An arginine in a loop of the target, a DUF3303 domain-containing protein from Brucellaceae, stands out at this binding site. Around it lie aspartates, hydrophobic helix residues and a stretch of strand. The binder is an antibody Fv, and numbering is sequential along each chain. All structures and binding effects here are computed, and only experiments could confirm them.

Target sequence: MQSGDKQVFQIQKSFGLELGRFRLKEGMSEAALQEAYQAMVTNHLSKQSGWCGQHLVKLGDGIFLDVAFAQTEDHAKTICASWRDQPVCDTFLAFIEPISMEFGTVL

Starting design: VH: QVQLQESGPGLVKPSQTLSLTCSFSGFSLSTASYGVGWIRQPSGKGLEWLAHIDSDDTTNYNPSLKSRLTISKDTSKNQVSLKITSVTAADTAVYFCARLLYWAMDFDSWGQGTLVTVSS VL: DIQMTQSTSSLSASVGDRVTITCRASQSINGGLNWYQQKPGKAVKLLIYWADSLESGVPSRFSGSGSGTDYTLTISSLQQEDFATYFCQQSKTTRATFGQGTKLEIK

Here is the predicted structure of the unmutated complex.
Amino acid sequence: MQSGDKQVFQIQKSFGLELGRFRLKEGMSEAALQEAYQAMVTNHLSKQSGWCGQHLVKLGDGIFLDVAFAQTEDHAKTICASWRDQPVCDTFLAFIEPISMEFGTVL
Amino acid sequence: QVQLQESGPGLVKPSQTLSLTCSFSGFSLSTASYGVGWIRQPSGKGLEWLAHIDSDDTTNYNPSLKSRLTISKDTSKNQVSLKITSVTAADTAVYFCARLLYWAMDFDSWGQGTLVTVSS
Amino acid sequence: DIQMTQSTSSLSASVGDRVTITCRASQSINGGLNWYQQKPGKAVKLLIYWADSLESGVPSRFSGSGSGTDYTLTISSLQQEDFATYFCQQSKTTRATFGQGTKLEIK
Repeated sequence: MQSGDKQVFQIQKSFGLELGRFRLKEGMSEAALQEAYQAMVTNHLSKQSGWCGQHLVKLGDGIFLDVAFAQTEDHAKTICASWRDQPVCDTFLAFIEPISMEFGTVL
Repeated sequence: QVQLQESGPGLVKPSQTLSLTCSFSGFSLSTASYGVGWIRQPSGKGLEWLAHIDSDDTTNYNPSLKSRLTISKDTSKNQVSLKITSVTAADTAVYFCARLLYWAMDFDSWGQGTLVTVSS
Repeated sequence: DIQMTQSTSSLSASVGDRVTITCRASQSINGGLNWYQQKPGKAVKLLIYWADSLESGVPSRFSGSGSGTDYTLTISSLQQEDFATYFCQQSKTTRATFGQGTKLEIK
């Protein structure tokens, strides 16, 4: 019965946040969505200036979140704007129906 | 380099169907990054979003008008069409089409608009 | 749906003036706010997206600010070509809604 030390999830203050909410399009595979998301992150987003990490999150009732962190809120906006005309982003976008998008700053 | 142009009938009689076409260049709806939307403006009034369509025919409609609207596309021709059934004088407006950045929900490039008058 | 209100329908100003145009949302839109410029006989032009990000090619005298429900467009030194109608639009949801517009008139 070892509790072990828990890793502290560390997000630096002043980090920017991009929070995208969406549904999976009807007939699309969740596993394929995960693969497209990872390819978009690996081949494009993680190479952008100020990128700090991101996660695809499942909420239930067919709703998902893209939770993305950057060095500042302006970096998060610039990275989000960089999706334009990127094949790996286009592949990801083909799976989703957007609901909302928000930007913020970690306090 | 991105250009959009609306075409329509100019004059439509009440109860008829209004058909509009947006022809565009400099981008394609074969990519999921973009959509095309329709926005209208009655004389001296604000802008009203009507509908948009994306690369895989996913459509979104203004819920107050949804029963009368049909949006469709022809990707090979770079065209998007809008139909409005059962028109009345309240549908008299300048109609715009615009490119939608799908994930950002902004309209970053617009046509010049086309006036449609509904008159007996 | 989120209603957008521009309480001032028209504004008179002179070249060189600092001009502020306001927009209020019926609920928090968390920075999901765009500004557009409309001139007679010309295509509508996107000026500012995500409350404060300047679209490419837009002069730096334009700036946006605000949070929550209250947003502003500022023109720091008005030029002759800036006389136009300005619309706000919420971009938080997929059901775009626009303000009624503010017409900026000479003198």

Initially, that arginine, target R84, forms a salt bridge with heavy-chain D108. CDR-H1 lies against target D85, D90, L93 and A94, while the light chain reaches target K77 and the strand around M101.

## Variant 1: Heavy-chain Y34F

Heavy-chain Y34F, in CDR-H1, brings a large predicted decline in affinity from the starting design. The tyrosine rests against target R84 and D85 and hydrogen-bonds to D85. Phenylalanine lacks the hydroxyl, which suggests that this bond matters, although the variant has no reliable modelled pose to inspect. Tyrosine stays.

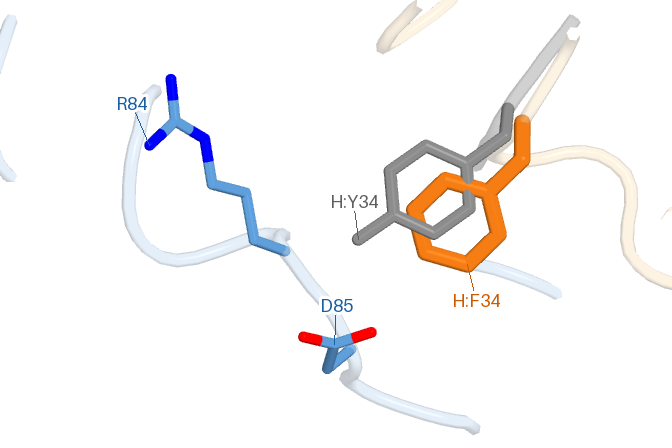
Heavy-chain Y34F beside target R84 and D85, with the old side chain gray, the new one orange and target residues blue. Each close-up shows one of several predicted models, with close polar atoms joined by dashes; the discussion ignores those that don't recur across predictions.

## Variant 2: Heavy-chain T31R and A104M

The model suggests that heavy-chain T31R and A104M together raise affinity. In CDR-H1, threonine touches target D90, whereas arginine adds a salt bridge to it and reaches D85. In CDR-H3, alanine has no steady contact, but methionine meets target A81, which light-chain W50 relinquishes. Charge pairing, added packing or both may be responsible. Both replacements are carried forward.

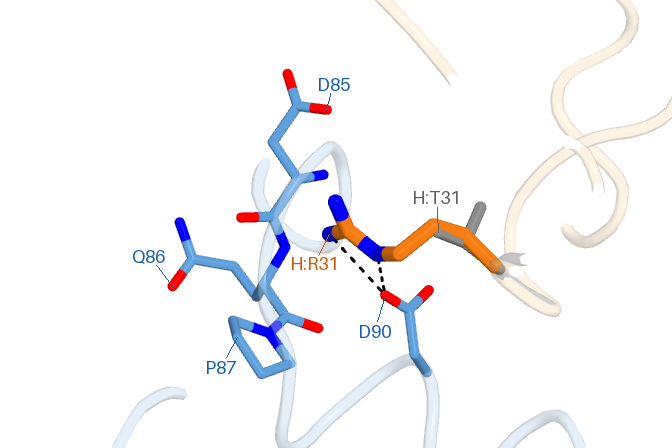
Heavy-chain T31R beside target D85, Q86, P87 and D90.

## Variant 3: Heavy-chain Y34D and Y102F

Built from the best design so far, the variant with heavy-chain Y34D and Y102F is predicted to be the weaker binder. Aspartate loses the tyrosine's hydrogen bonds to target D85. In CDR-H3, phenylalanine loses a hydrogen bond to the target I96 backbone and contact with P98. Either loss could outweigh the new salt bridge from heavy-chain D106 to target R84. Neither replacement is kept.

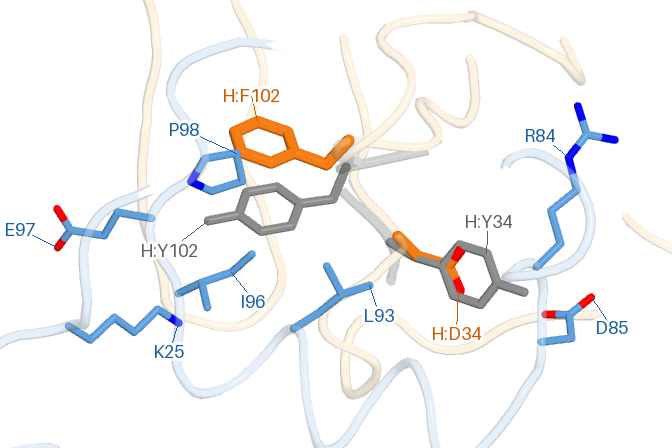
Heavy-chain Y34D and Y102F with target residues including D85, I96 and P98.

## Variant 4: Heavy-chain A32F and R99N

Heavy-chain A32F with R99N brings a steep decline in computed affinity. The CDR-H1 alanine sits against target D90, L93 and A94, where a ring may be too bulky. In CDR-H3, asparagine removes a positive charge near target R84. With no dependable pose, the contacts cannot apportion blame, and both replacements are dropped.

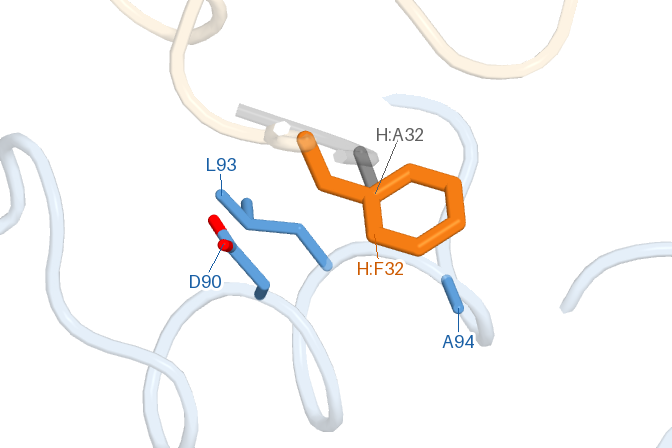
Heavy-chain A32F beside target D90, L93 and A94.

## Variant 5: Heavy-chain R31N

The model suggests that heavy-chain R31N leaves affinity far lower than before. Arginine lies along target D85 and D90 and pairs with the D90 charge. The shorter asparagine may fail to cover this surface, though the variant cannot be placed with confidence. Arginine is retained.

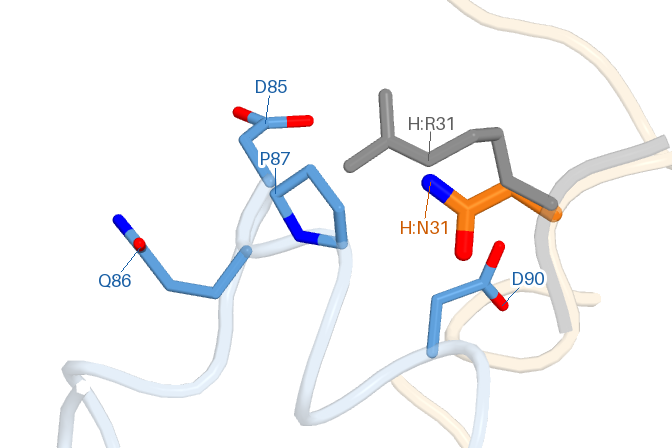
Heavy-chain R31N beside target D85, Q86, P87 and D90.

## Variant 6: Heavy-chain R99Q

The heavy-chain R99Q variant is predicted to bind about as well as the best design so far. Glutamine removes the like charge near target R84 and only grazes that residue. However, other contacts disappear, including a salt bridge from light-chain E55 to target R84, perhaps cancelling any relief from repulsion. The replacement is not adopted.

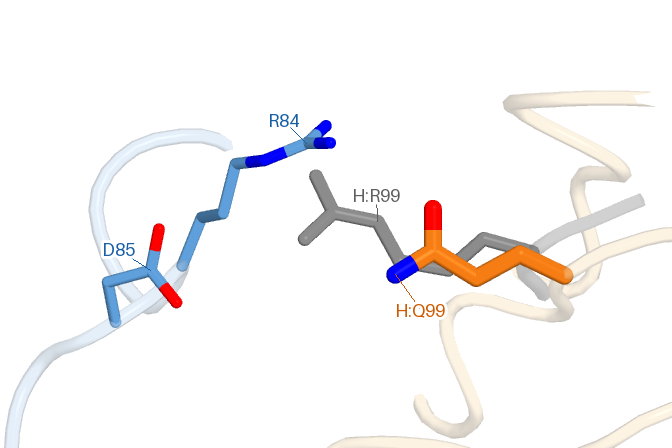
Heavy-chain R99Q beside target R84 and D85.

## Variant 7: Heavy-chain R31K

Heavy-chain R31K brings no clear change in predicted affinity. Lysine still lies against target D90 but lacks arginine's salt bridge and its contact with target D85. Packing by a long side chain may therefore matter more than the charge pair. The design keeps arginine.

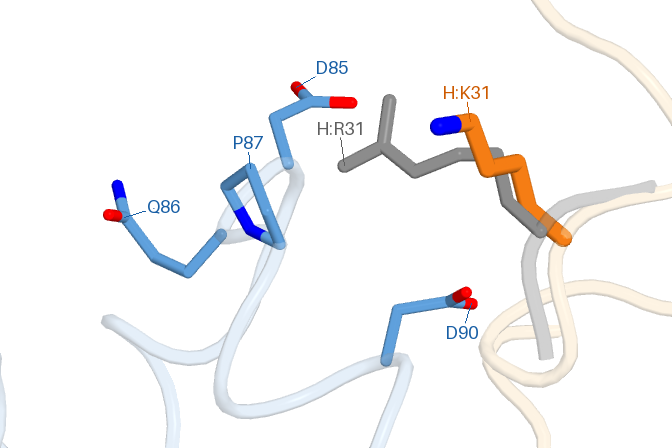
Heavy-chain R31K beside target D85, Q86, P87 and D90.

## Variant 8: Heavy-chain A32S

According to the model, heavy-chain A32S leaves affinity much lower. Alanine's methyl group nestles against target D90, L93 and A94. Serine adds a little bulk and a hydroxyl that may be costly to bury beside hydrophobic residues, but no trustworthy pose is available to check this. Alanine stays.

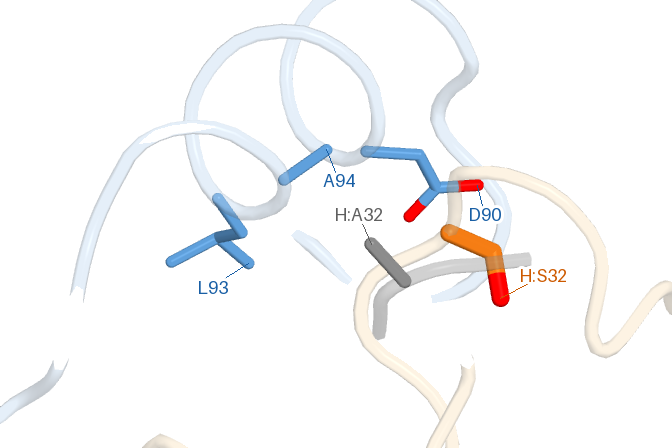
Heavy-chain A32S beside target D90, L93 and A94.

## Variant 9: Heavy-chain W103V

With heavy-chain W103V in CDR-H3, the variant is expected to bind more weakly than the best design so far. Both side chains touch target W83 and L93, but valine presumably fills the space less fully. Heavy-chain Y34 and Y102 also lose their hydrogen bonds to the target backbone, and new packing elsewhere does not appear to compensate. Tryptophan is retained.

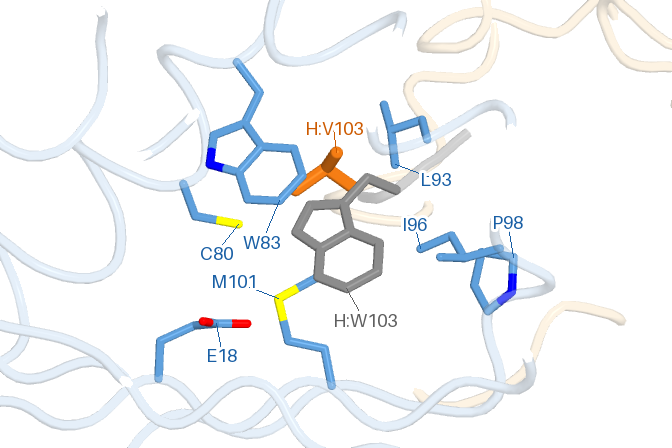
Heavy-chain W103V with target residues including C80, W83, L93 and M101.

## Variant 10: Light-chain G32N

Light-chain G32N, in CDR-L1, improves predicted affinity over the best design so far. Glycine makes no lasting contact, whereas asparagine hydrogen-bonds to the backbone of target M101. An amide suits the available backbone groups of a strand, which plausibly explains the gain. Heavy-chain A32 also gains a backbone hydrogen bond to target D90, and light-chain W50 again touches target A81. The replacement is carried forward.

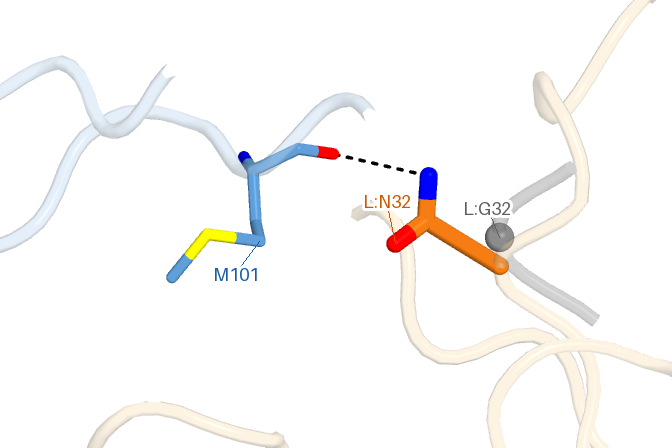
Light-chain G32N beside target M101.

## Variant 11: Heavy-chain Y34L

The model suggests that heavy-chain Y34L lowers affinity. Leucine cannot reproduce tyrosine's hydrogen bonds to target D85 and finds no steady partner. Heavy-chain A32 and S33 also lose backbone hydrogen bonds to target D90, although heavy-chain R31 gains a salt bridge to target D85. Tyrosine may help seat the whole loop, and it stays.

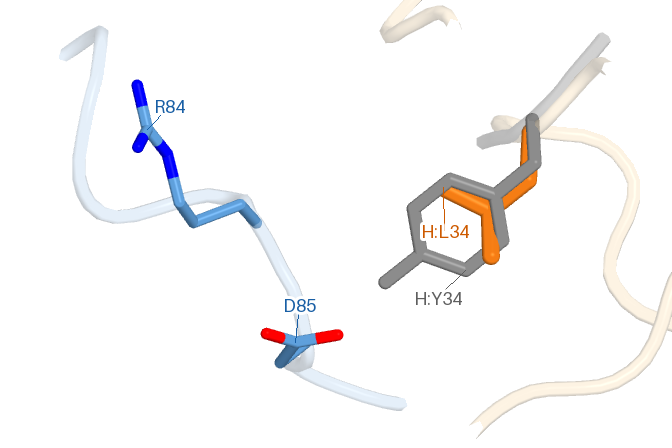
Heavy-chain Y34L beside target R84 and D85.

## Variant 12: Heavy-chain L101I and light-chain S53A

The variant combining heavy-chain L101I and light-chain S53A is predicted to bind more strongly than the best design so far. In CDR-H3, leucine rests against target R84, which isoleucine only brushes. In CDR-L2, serine scarcely reaches target K77, whereas alanine settles against it. A methyl group may suit lysine's hydrocarbon stem, but neither replacement is tested alone. Both are carried forward.

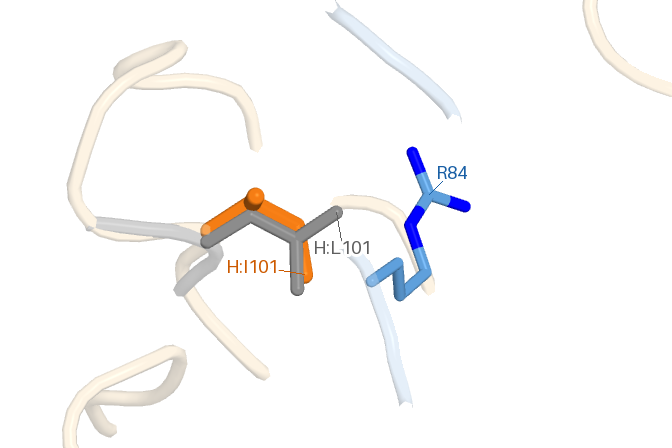
Heavy-chain L101I beside target R84.

## Variant 13: Heavy-chain R31Y

Heavy-chain R31Y shows no real departure from the best design so far in computed affinity. Tyrosine gives up the salt bridge but still touches target D90, to which heavy-chain A32 gains a backbone hydrogen bond. A large side chain apparently serves here even without positive charge. Arginine remains in place.

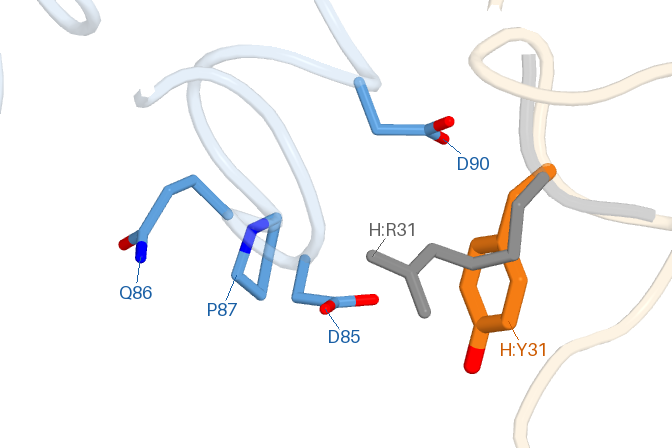
Heavy-chain R31Y beside target D85, Q86, P87 and D90.

## Variant 14: Heavy-chain A32F and I101E

In the model, heavy-chain A32F with I101E leaves affinity far lower than before. Phenylalanine keeps alanine's contacts with target D90 and A94 and adds a backbone hydrogen bond to D90, but loses L93. Glutamate forms a salt bridge with target R84, which isoleucine hardly contacts. A poor fit of the ring would agree with the earlier A32F variant, though the cost of stripping water from glutamate could also contribute. Neither replacement is kept.

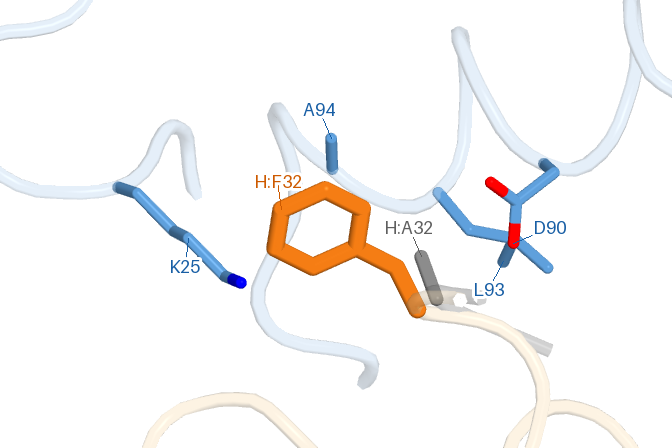
Heavy-chain A32F with target K25, D90, L93 and A94.

## Variant 15: Heavy-chain M105R

Made from the best design so far, the heavy-chain M105R variant is predicted to be the stronger binder. This CDR-H3 methionine has no consistent target contact, while arginine hydrogen-bonds to the backbone of target P98 and I99. Its length and hydrogen-bond donors probably suit the strand's carbonyl groups. The replacement is kept.

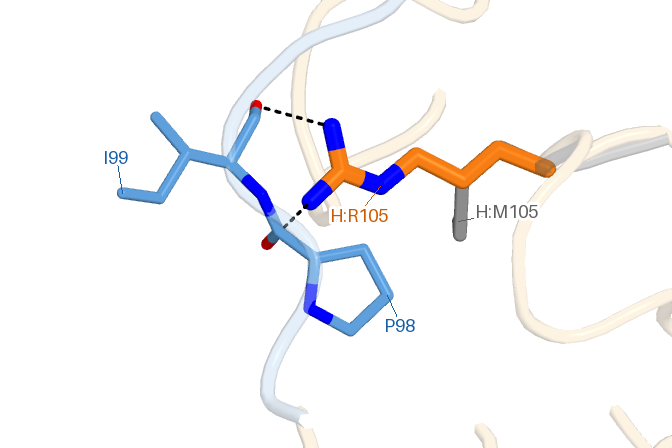
Heavy-chain M105R beside target P98 and I99.

## What the target favors

Variant 15 is the best design overall, with predicted binding far stronger than at the start and a confidently modelled interface. It carries heavy-chain T31R, L101I, A104M and M105R, and light-chain G32N and S53A.

Final design: VH: QVQLQESGPGLVKPSQTLSLTCSFSGFSLSRASYGVGWIRQPSGKGLEWLAHIDSDDTTNYNPSLKSRLTISKDTSKNQVSLKITSVTAADTAVYFCARLIYWMRDFDSWGQGTLVTVSS VL: DIQMTQSTSSLSASVGDRVTITCRASQSINGNLNWYQQKPGKAVKLLIYWADALESGVPSRFSGSGSGTDYTLTISSLQQEDFATYFCQQSKTTRATFGQGTKLEIK

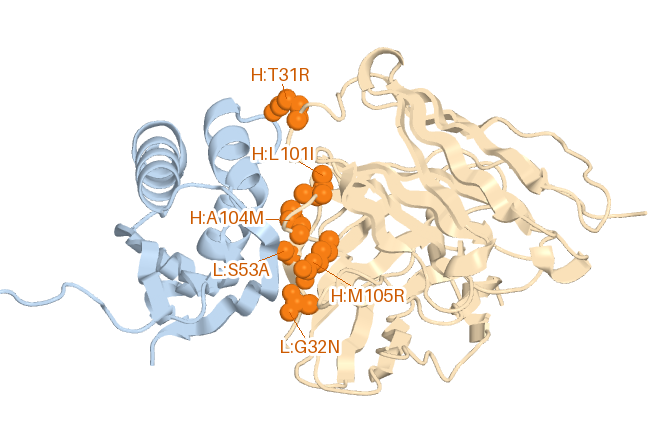
The final complex, with the target pale blue, the binder pale orange and side chains that differ from the start as orange spheres.

In CDR-H1, the predictions favor a large side chain at heavy-chain 31 against target D90, alanine at heavy-chain 32 against target L93 and A94, and tyrosine at heavy-chain 34 to hydrogen-bond with target D85. In CDR-H3, they favor the bulk of heavy-chain W103 against target W83 and L93.

The clearest predicted gains come from polar side chains that reach the target's strand backbone, as light-chain N32 and heavy-chain R105 do. Support for heavy-chain I101, Y102 and M104 and light-chain A53 comes only from paired replacements.

The predictions argue against shortening heavy-chain 31 to asparagine, adding polarity or probably bulk at heavy-chain 32, replacing heavy-chain Y34 and shrinking heavy-chain W103. Charge matching alone is a poor guide around target R84, where variants that remove a like charge or add a salt bridge show no predicted gain.